# Fitting a nanobody to an Aspergillus ABM domain-containing protein

How can a binder cover a largely nonpolar surface while satisfying the charged and polar groups around it? That is the problem posed by this site on an ABM domain-containing protein from Aspergillus, where leucine, methionine and proline side chains lie near a lysine and an arginine.

Target sequence: MSSGEFYNIVKLVPKPGKFNEVVEAFKTLSKYVEANEPKTQIYYAVQPYNTEELVIVEKYTDTENLKAHASTPEFKAFSKAIGPCLAQPPQMQRGGFVAGFAGRSKL

Starting nanobody: QVQLVESGGGLVQPGGSLRLSCAASGFTSDELFSYAMGWFRQAPGQGLEAVAAIFELLGMTYYADSVKGRFTISRDNSKNTLYLQMNSLRAEDTAVYYCAASLNWNTDSGSTIDYWGQGTLVTVSS

The predicted pose of the binder on its target:
């Protein structure tokens, strides 16, 4: 199947005491992605309140964009750093846009 | 038509080794990259258990505690083939092993799995 734009939603559940290490690793990676991967349209994480879980929302232009992102030394360094920190395997979901907006022009 | 076909099962003595293969057809290599792939097993009279998984797009692997250090999952993307190297086999490893691929992976069960193979039997017995 040919890919168009799609979203990934990834949940990471760090081991007790490892949440901040995962957050810092994600901060480093997200700065790199913002500066260097203009085809990656959305790339951020939120912490659901009262959890030590990280929910990452990503939007790619196509599977070629995702493959390029996943092949970078910076992404590989992220994966290597956080793998030992996780209490369980990542949860992942792939989806398409349904409705809504992300971001607004200046008010 | 998407298909997953397992092979490599059989009868083996305790302490022995087997290598399972799962050939994925009907995917382009670009499509398959997005899929988490893995192995589940079901022993007689037991529920389905996740054994190992590769999340290629995340660069991560998972192993059940019961197989850590004995089993190794790997994936050859040029051949669209998933492998499970099973070493130091024990009687409790006897099960039907199923290959799985999915864009959505909630790790507790197989309920979110998009595609299943038909299974290959591994019997560990003296």
């Amino acid at each position: 199947m040919s890919s168009g734009e799609f979203y990934n939603i990834v949940k990471l559940v760090p081991k007790p005491g490892k949440f901040n290490e995962v957050v810092e690793a994600f901060k480093t990676l997200s700065k790199y992605v913002e500066a260097n991967e203009p085809k990656t349209q959305i790339y951020y994480a939120v912490q659901p309140y009262n959890t030590e879980e990280l929910v990452i929302v990503e939007k790619y232009t196509d599977t070629e964009n995702l493959k390029a992102h996943a092949s970078t030394p910076e992404f590989k360094a992220f994966s290597k750093a956080i793998g030992p920190c996780l209490a369980q395997p990542p949860q992942m979901q792939r989806g398409g846009f349904v409705a809504g907006f992300a971001g607004r022009s200046k008010l | 038509q998407v298909q997953l076909v397992e092979s490599g099962g059989g009868l083996v003595q305790p302490g022995g080794s087997l290598r399972l293969s799962c050939a994925a057809s009907g995917f382009t290599s670009d499509e398959l990259f997005s899929y988490a792939m893995g192995w589940f097993r079901q022993a007689p009279g037991q529920g389905l258990e996740a054994v190992a998984a590769i999340f290629e797009l995340l660069g991560m692997t998972y192993y059940a505690d019961s197989v850590k250090g004995r089993f190794t999952i790997s994936r050859d993307n040029s051949k669209n083939t998933l492998y499970l190297q099973m070493n130091s086999l024990r009687a409790e490893d006897t099960a039907v092993y199923y290959c799985a691929a999915s864009l959505n992976w909630n790790t507790d069960s197989g309920s979110t799995i998009d595609y299943w193979g038909q299974g290959t039997l591994v019997t560990v017995s003296s």

All structures and binding outcomes described here come from computation, and none from experiment. Residues are numbered sequentially along each chain, without an antibody numbering scheme.

In the starting model, the binder's CDR1 loop meets the target helix around K67 and also reaches target M92 and R94. CDR2 lies across nonpolar residues including target P89 and P90, and CDR3 runs beside the target strand that carries M92. Substitutions always refer to the binder. Each mutant is made from, and compared with, the reference, meaning the best design so far.

1. Problem: How does D30I+F55Y compare with the starting nanobody? Solution: Predicted affinity falls. In the reference, binder D30 forms a salt bridge with target K67, and binder F55 rests on target P89, P90 and M92. Isoleucine cannot pair with a charge, and tyrosine brings a hydroxyl to a nonpolar patch. Either could be costly, but the mutant has no reliable modelled arrangement to inspect.

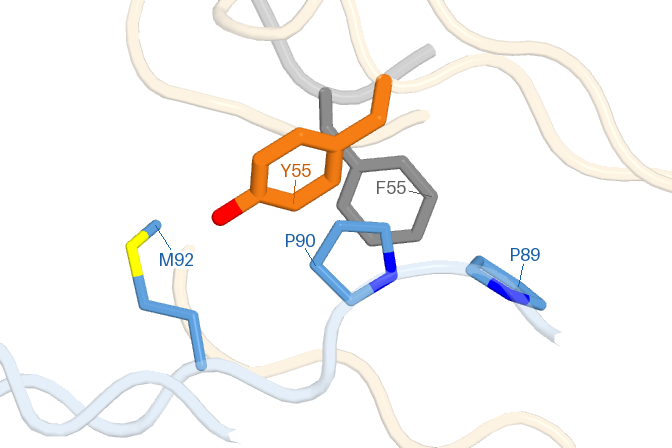
F55Y is shown with the old side chain in gray, the new one in orange, and target P89, P90 and M92 in blue. The close-ups each come from a single predicted structure, whose polar contacts are dashed; the description keeps to bonds found in a majority of the models.

2. Problem: What does F33Y do in CDR1? Solution: It is predicted to diminish binding. Binder F33 lies against L66, K67 and A70 of the target helix. Where the tyrosine would sit is uncertain, but the only chemical difference is a hydroxyl, which may have to shed water without finding a hydrogen-bond partner.

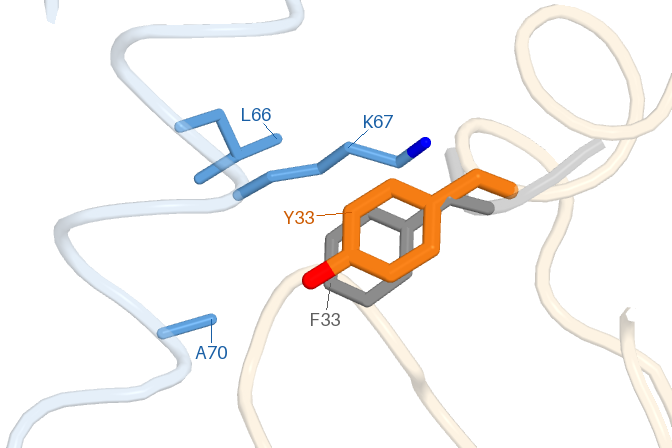
F33Y is shown beside target L66, K67 and A70.

3. Problem: What follows from Y62K in CDR2? Solution: The mutant is predicted to bind more weakly. Binder Y62 leans on target P89, and aromatic rings often pair well with proline. A flexible, charged lysine probably replaces that flat surface poorly, although its own contacts cannot be assigned with confidence.

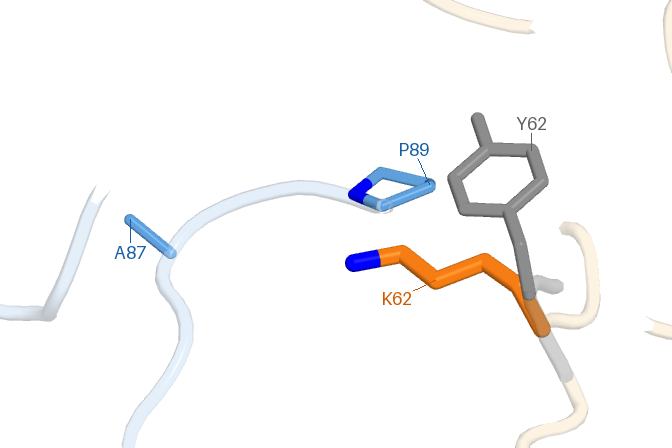
Y62K appears with target A87 and P89.

4. Problem: How does D30F+L103I fare? Solution: Predicted affinity falls sharply. The binder gives up the carboxylate that pairs with target K67, while L103, which lies against target R94, becomes an isomer that branches closer to the backbone. With no trustworthy model of this complex, lost charge and altered shape both remain possible causes.

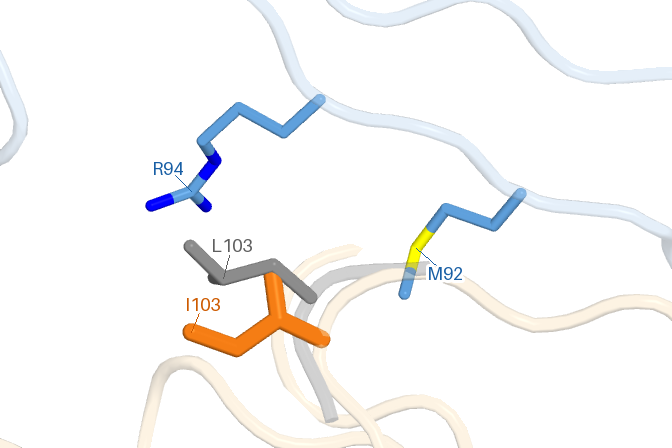
L103I is drawn next to target M92 and R94.

5. Problem: What is the effect of F55D+T107I? Solution: The pair is predicted to diminish binding greatly. Binder F55 covers target P89, P90 and M92, and binder T107 also touches that P89. Trading a broad ring for a small, charged aspartate on this nonpolar patch is a plausible cause. However, the mutant cannot be placed reliably, and the isoleucine's share is unknown.

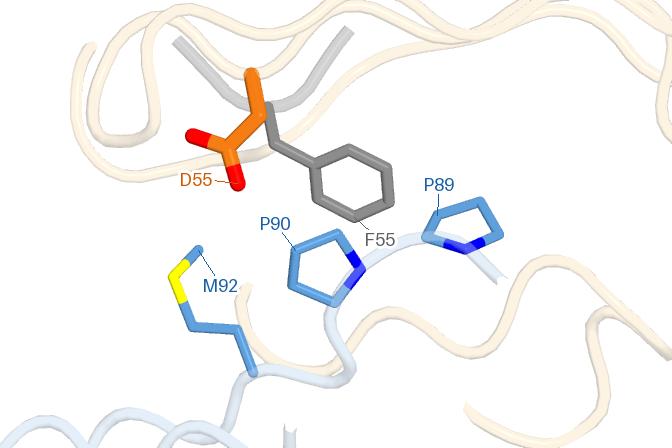
F55D is shown against target P89, P90 and M92.

6. Problem: What happens with F33Y+T107R? Solution: Predicted affinity falls. Binder F33, on the target helix, again acquires a hydroxyl, and binder T107, beside target P89, becomes long and positively charged. The new contacts are unresolved. Since F33Y is unfavorable alone, the result says little about arginine except that it does not rescue the mutant.

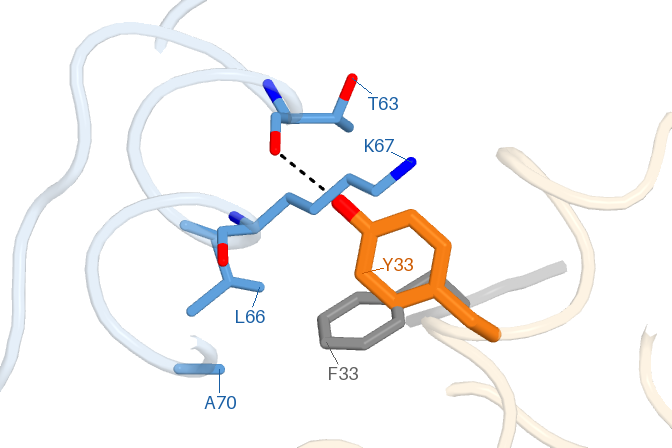
F33Y appears among target T63, L66, K67 and A70.

7. Problem: How does the design respond to N104D in CDR3? Solution: It is predicted to bind more weakly. Binder N104 touches target Q93 and hydrogen-bonds to the backbone of target R94. Aspartate has nearly the same shape, but its side chain is charged and cannot donate a hydrogen bond. That may spoil the backbone contact, though no dependable geometry is available to confirm it.

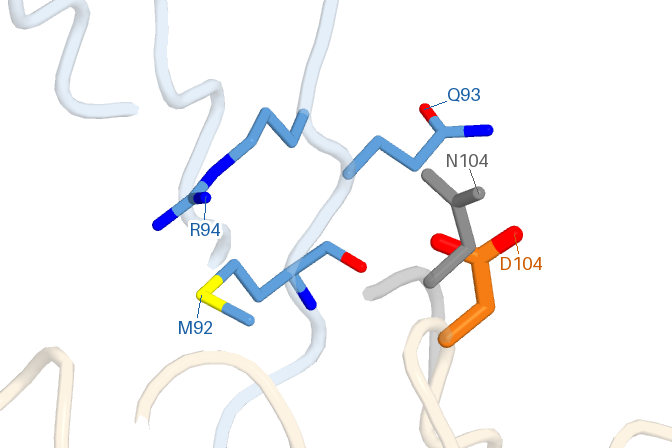
N104D is drawn alongside target M92, Q93 and R94.

8. Problem: What comes of W105A? Solution: The substitution is predicted to diminish binding, so the starting nanobody remains the reference. Binder W105 and target M92 share a hydrogen bond between their backbones, which alanine could in principle keep. Yet the mutant finds no convincing placement, suggesting that the large ring helps hold CDR3 in a suitable shape.

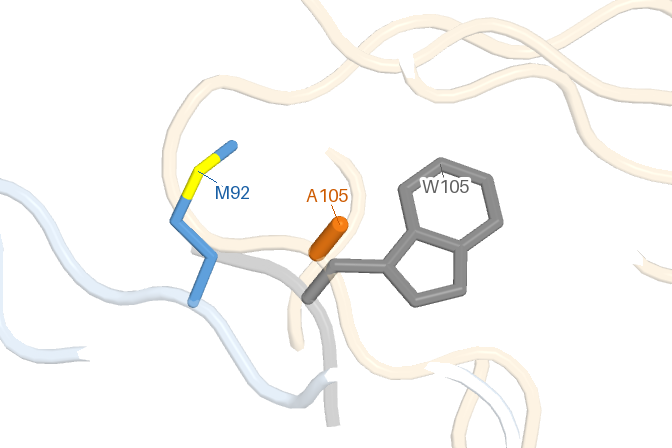
W105A is shown near target M92.

9. Problem: What does T107V do? Solution: Predicted affinity rises, and this mutant becomes the reference. Binder T107 touches target P89, whereas V107 settles against target Q91. Valine keeps threonine's branched shape and exchanges its hydroxyl for a methyl group. The likely benefit is a side chain of similar size that is easier to bury.

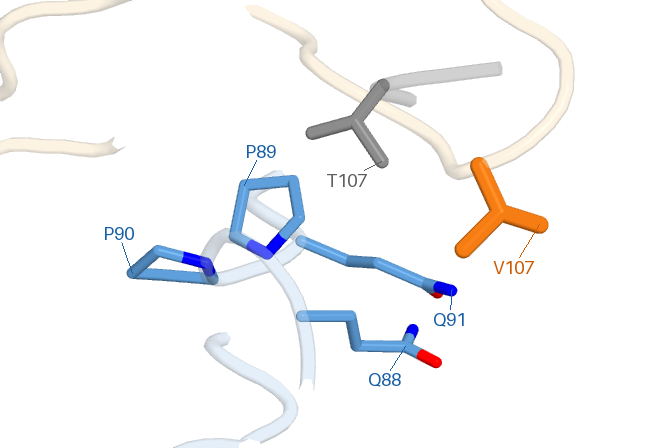
T107V appears with target Q88, P89, P90 and Q91.

10. Problem: With V107 in place, how does S34T+L58D fare? Solution: The mutant is predicted to bind more weakly. Binder L58 contacts target V10 and P90 and makes a backbone hydrogen bond to target S79, but D58 has no lasting partner. Binder T34 touches target T63 and retains a hydrogen bond to target R94, now through backbone. Binder F33, A36 and F55 lose target A70, M92 and P89 respectively, while binder Y62 gains target Q88. A charge withdrawing from a nonpolar patch is the likelier explanation, though neither substitution is tested alone.

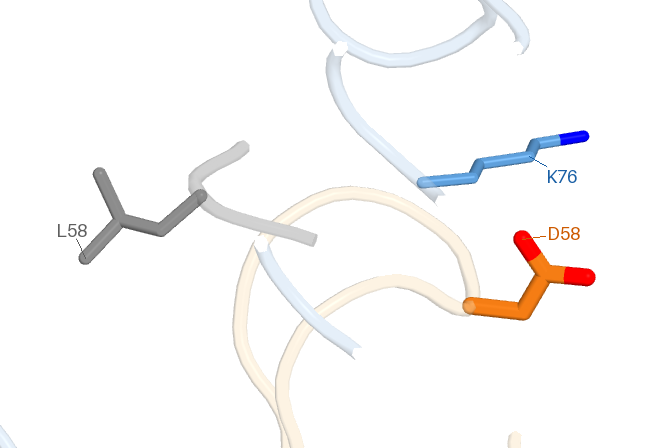
L58D is shown with target K76, with the old binder laid onto the new pose.

11. Problem: What is the result of W105I? Solution: Predicted affinity falls steeply. The reference has the backbone hydrogen bond between binder W105 and target M92, and the mutant's contacts cannot be established. Together with W105A, this suggests that a nonpolar side chain is not enough, and that tryptophan's size or flat shape matters.

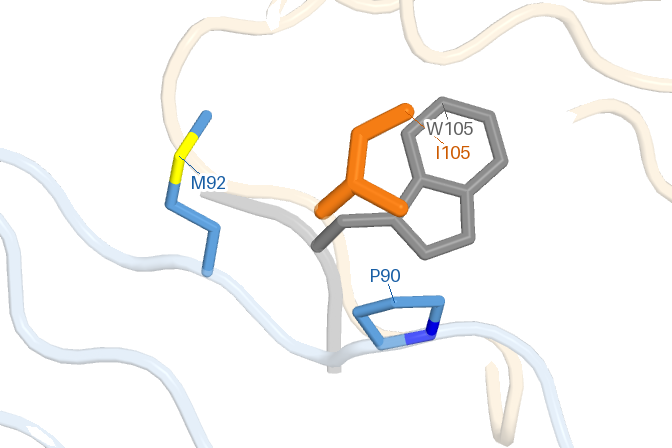
W105I is drawn beside target P90 and M92.

12. Problem: How does F33E+A36D change the picture? Solution: The mutant is predicted to bind far more weakly. Binder F33 covers part of the target helix, and binder A36 touches target M92. Although target K67 and R94 offer positive charges nearby, no credible complex emerges. Burying two carboxylates at formerly nonpolar contacts probably costs more than any attraction repays.

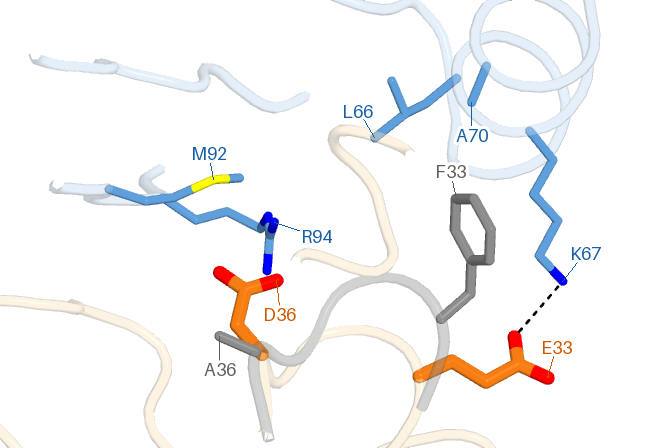
F33E+A36D appears with target L66, K67, A70, M92 and R94.

13. Problem: What does Y62L bring? Solution: It is predicted to diminish binding greatly. Binder L62 still touches target P89, so the local contact does not explain the drop. Elsewhere, binder F33, A36 and L58 lose target L66, M92 and V10 respectively, and binder D30 approaches the like charge of target E64. Binder L58 and M60 gain target M92 and L86. As lysine is also unfavorable here, the tyrosine may help orient the whole binder.

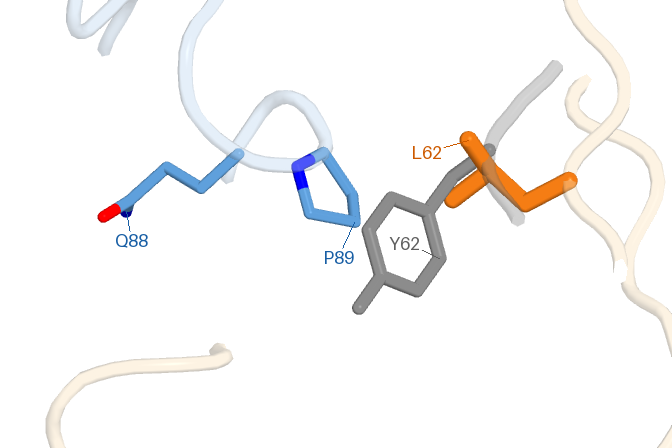
Y62L is shown next to target Q88 and P89.

14. Problem: What happens with L103S+W105K? Solution: Predicted affinity falls a long way. In the reference, binder L103 only grazes target M92, Q93 and R94, while binder W105 makes its backbone hydrogen bond. Two polar replacements may unsettle CDR3, although the resulting arrangement is unclear. The outcome agrees with the other losses of tryptophan, without excluding a cost from serine.

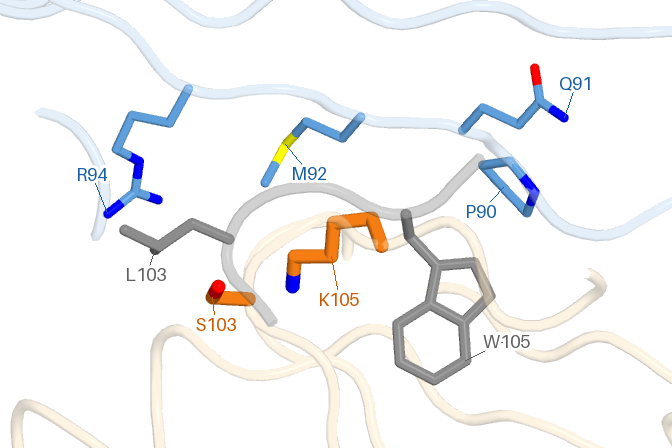
L103S+W105K is drawn with target P90, Q91, M92 and R94.

15. Problem: How does V107L compare with the reference? Solution: This mutant is predicted to bind more weakly. Binder V107 sits against target Q91, whereas L107 merely brushes target P89. Binder F33 also loses target L66, and binder A36 and L57 both lose target M92. Since valine and leucine are both nonpolar, shape appears to matter here, perhaps by shifting how the binder sits.

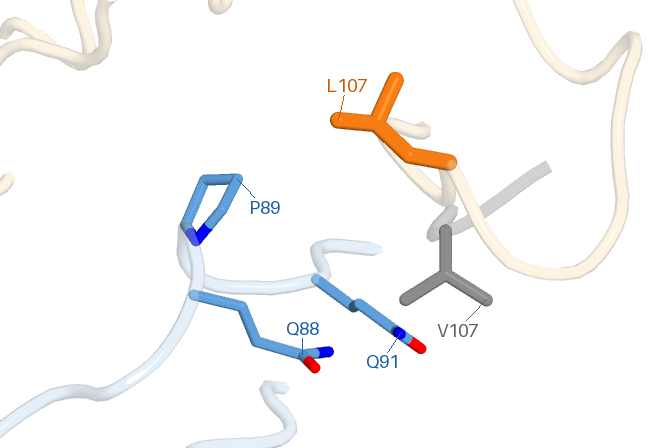
V107L appears beside target Q88, P89 and Q91.

16. Problem: What is the effect of L58W+V107F? Solution: The pair is predicted to boost binding, and both substitutions pass into the reference. Binder W58 keeps leucine's contacts with target V10, P90 and S79 and adds target F75 and F78. Binder F107 rests on target P89 instead of Q91. Binder L57 gains target A70 and F75, while binder F33, A36 and F55 lose target L66, M92 and P90 respectively. Broader aromatic packing plausibly outweighs those losses, but neither substitution can be credited separately.

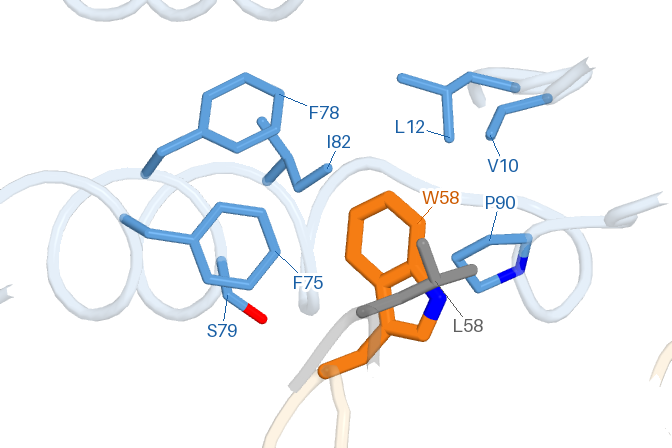
L58W is shown among target V10, L12, F75, F78, S79, I82 and P90.

17. Problem: With W58 and F107 in place, what does D30T+L57F do? Solution: Predicted affinity falls. Binder T30 touches target T63 but lacks aspartate's salt bridge to target K67. Binder F57 keeps target A70, F75 and M92 and loses L66, so its extra bulk reaches no new partner. Either loss could account for the result.

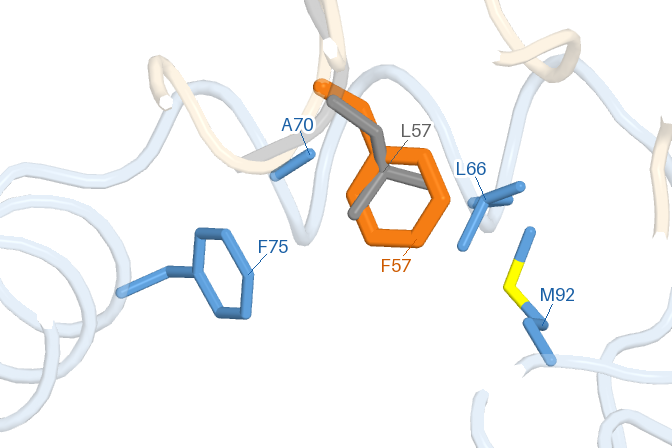
L57F is drawn against target L66, A70, F75 and M92.

18. Problem: How does W58E+N104S fare? Solution: The mutant is predicted to bind much more weakly. In the reference, binder W58 nestles among target V10, F75, F78 and P90, and binder N104 now touches target Q91. The mutant's placement is unreliable, but glutamate would put a charge in nonpolar surroundings, echoing L58D. The shorter serine may add to the cost.

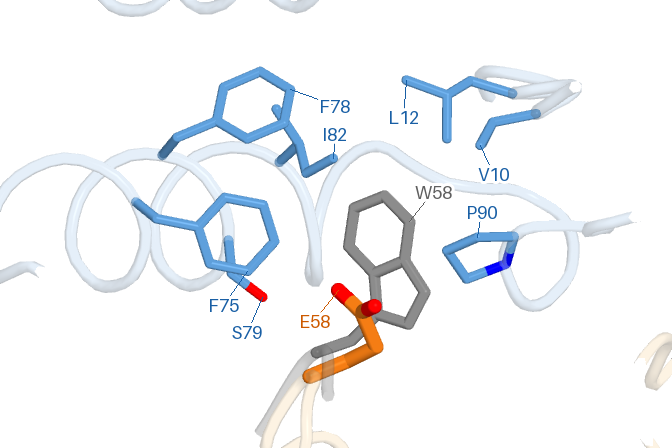
W58E is shown with target V10, L12, F75, F78, S79, I82 and P90, with the mutant laid onto the earlier design's pose.

The best design overall is mutant 16, which differs from the start by L58W+T107F, with position 107 passing through valine on the way. It is predicted to bind far more tightly than the starting nanobody, although confidence in its modelled interface is only moderate.

Final nanobody: QVQLVESGGGLVQPGGSLRLSCAASGFTSDELFSYAMGWFRQAPGQGLEAVAAIFELWGMTYYADSVKGRFTISRDNSKNTLYLQMNSLRAEDTAVYYCAASLNWNFDSGSTIDYWGQGTLVTVSS

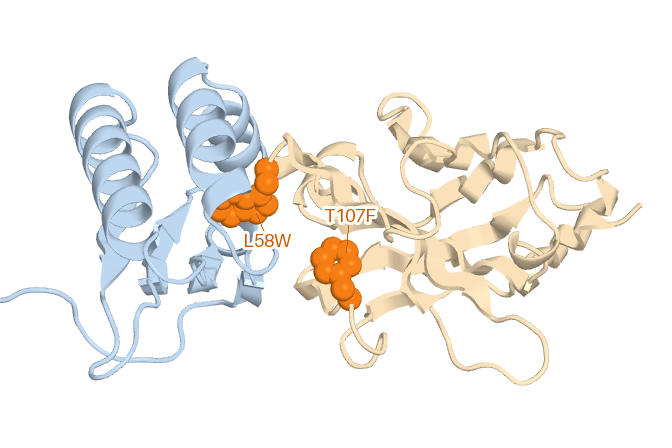
The whole final complex is shown with the target in pale blue, the binder in pale orange and the side chains changed by L58W+T107F as orange spheres.

What does this target want from a binder? The predictions favor a nonpolar core supplied by CDR2: a large aromatic at binder position 58 against target V10, F75, F78 and P90, and leucine at 57 against target L66, A70, F75 and M92. Binder F55, M60 and F107 cover the target's two prolines, while binder F33 lays a ring without a hydroxyl on the helix. At binder position 107, valine is favored over threonine and leucine, and phenylalanine is supported only in company with W58.

Around that core, the favored design pairs binder D30 with target K67, sets binder S34 and L103 against target R94, and keeps a neutral amide at binder N104. The predictions also favor retaining binder Y62 and W105. Neither is among the final model's main contacts, but every replacement tried lowers predicted affinity, perhaps because they support the binder's shape or orientation.

The predictions argue against putting charges on the nonpolar patch or giving up the salt bridge, though most of that evidence comes from paired substitutions. They also discourage treating nonpolar side chains as interchangeable, since added bulk appears to help only where its shape suits the target.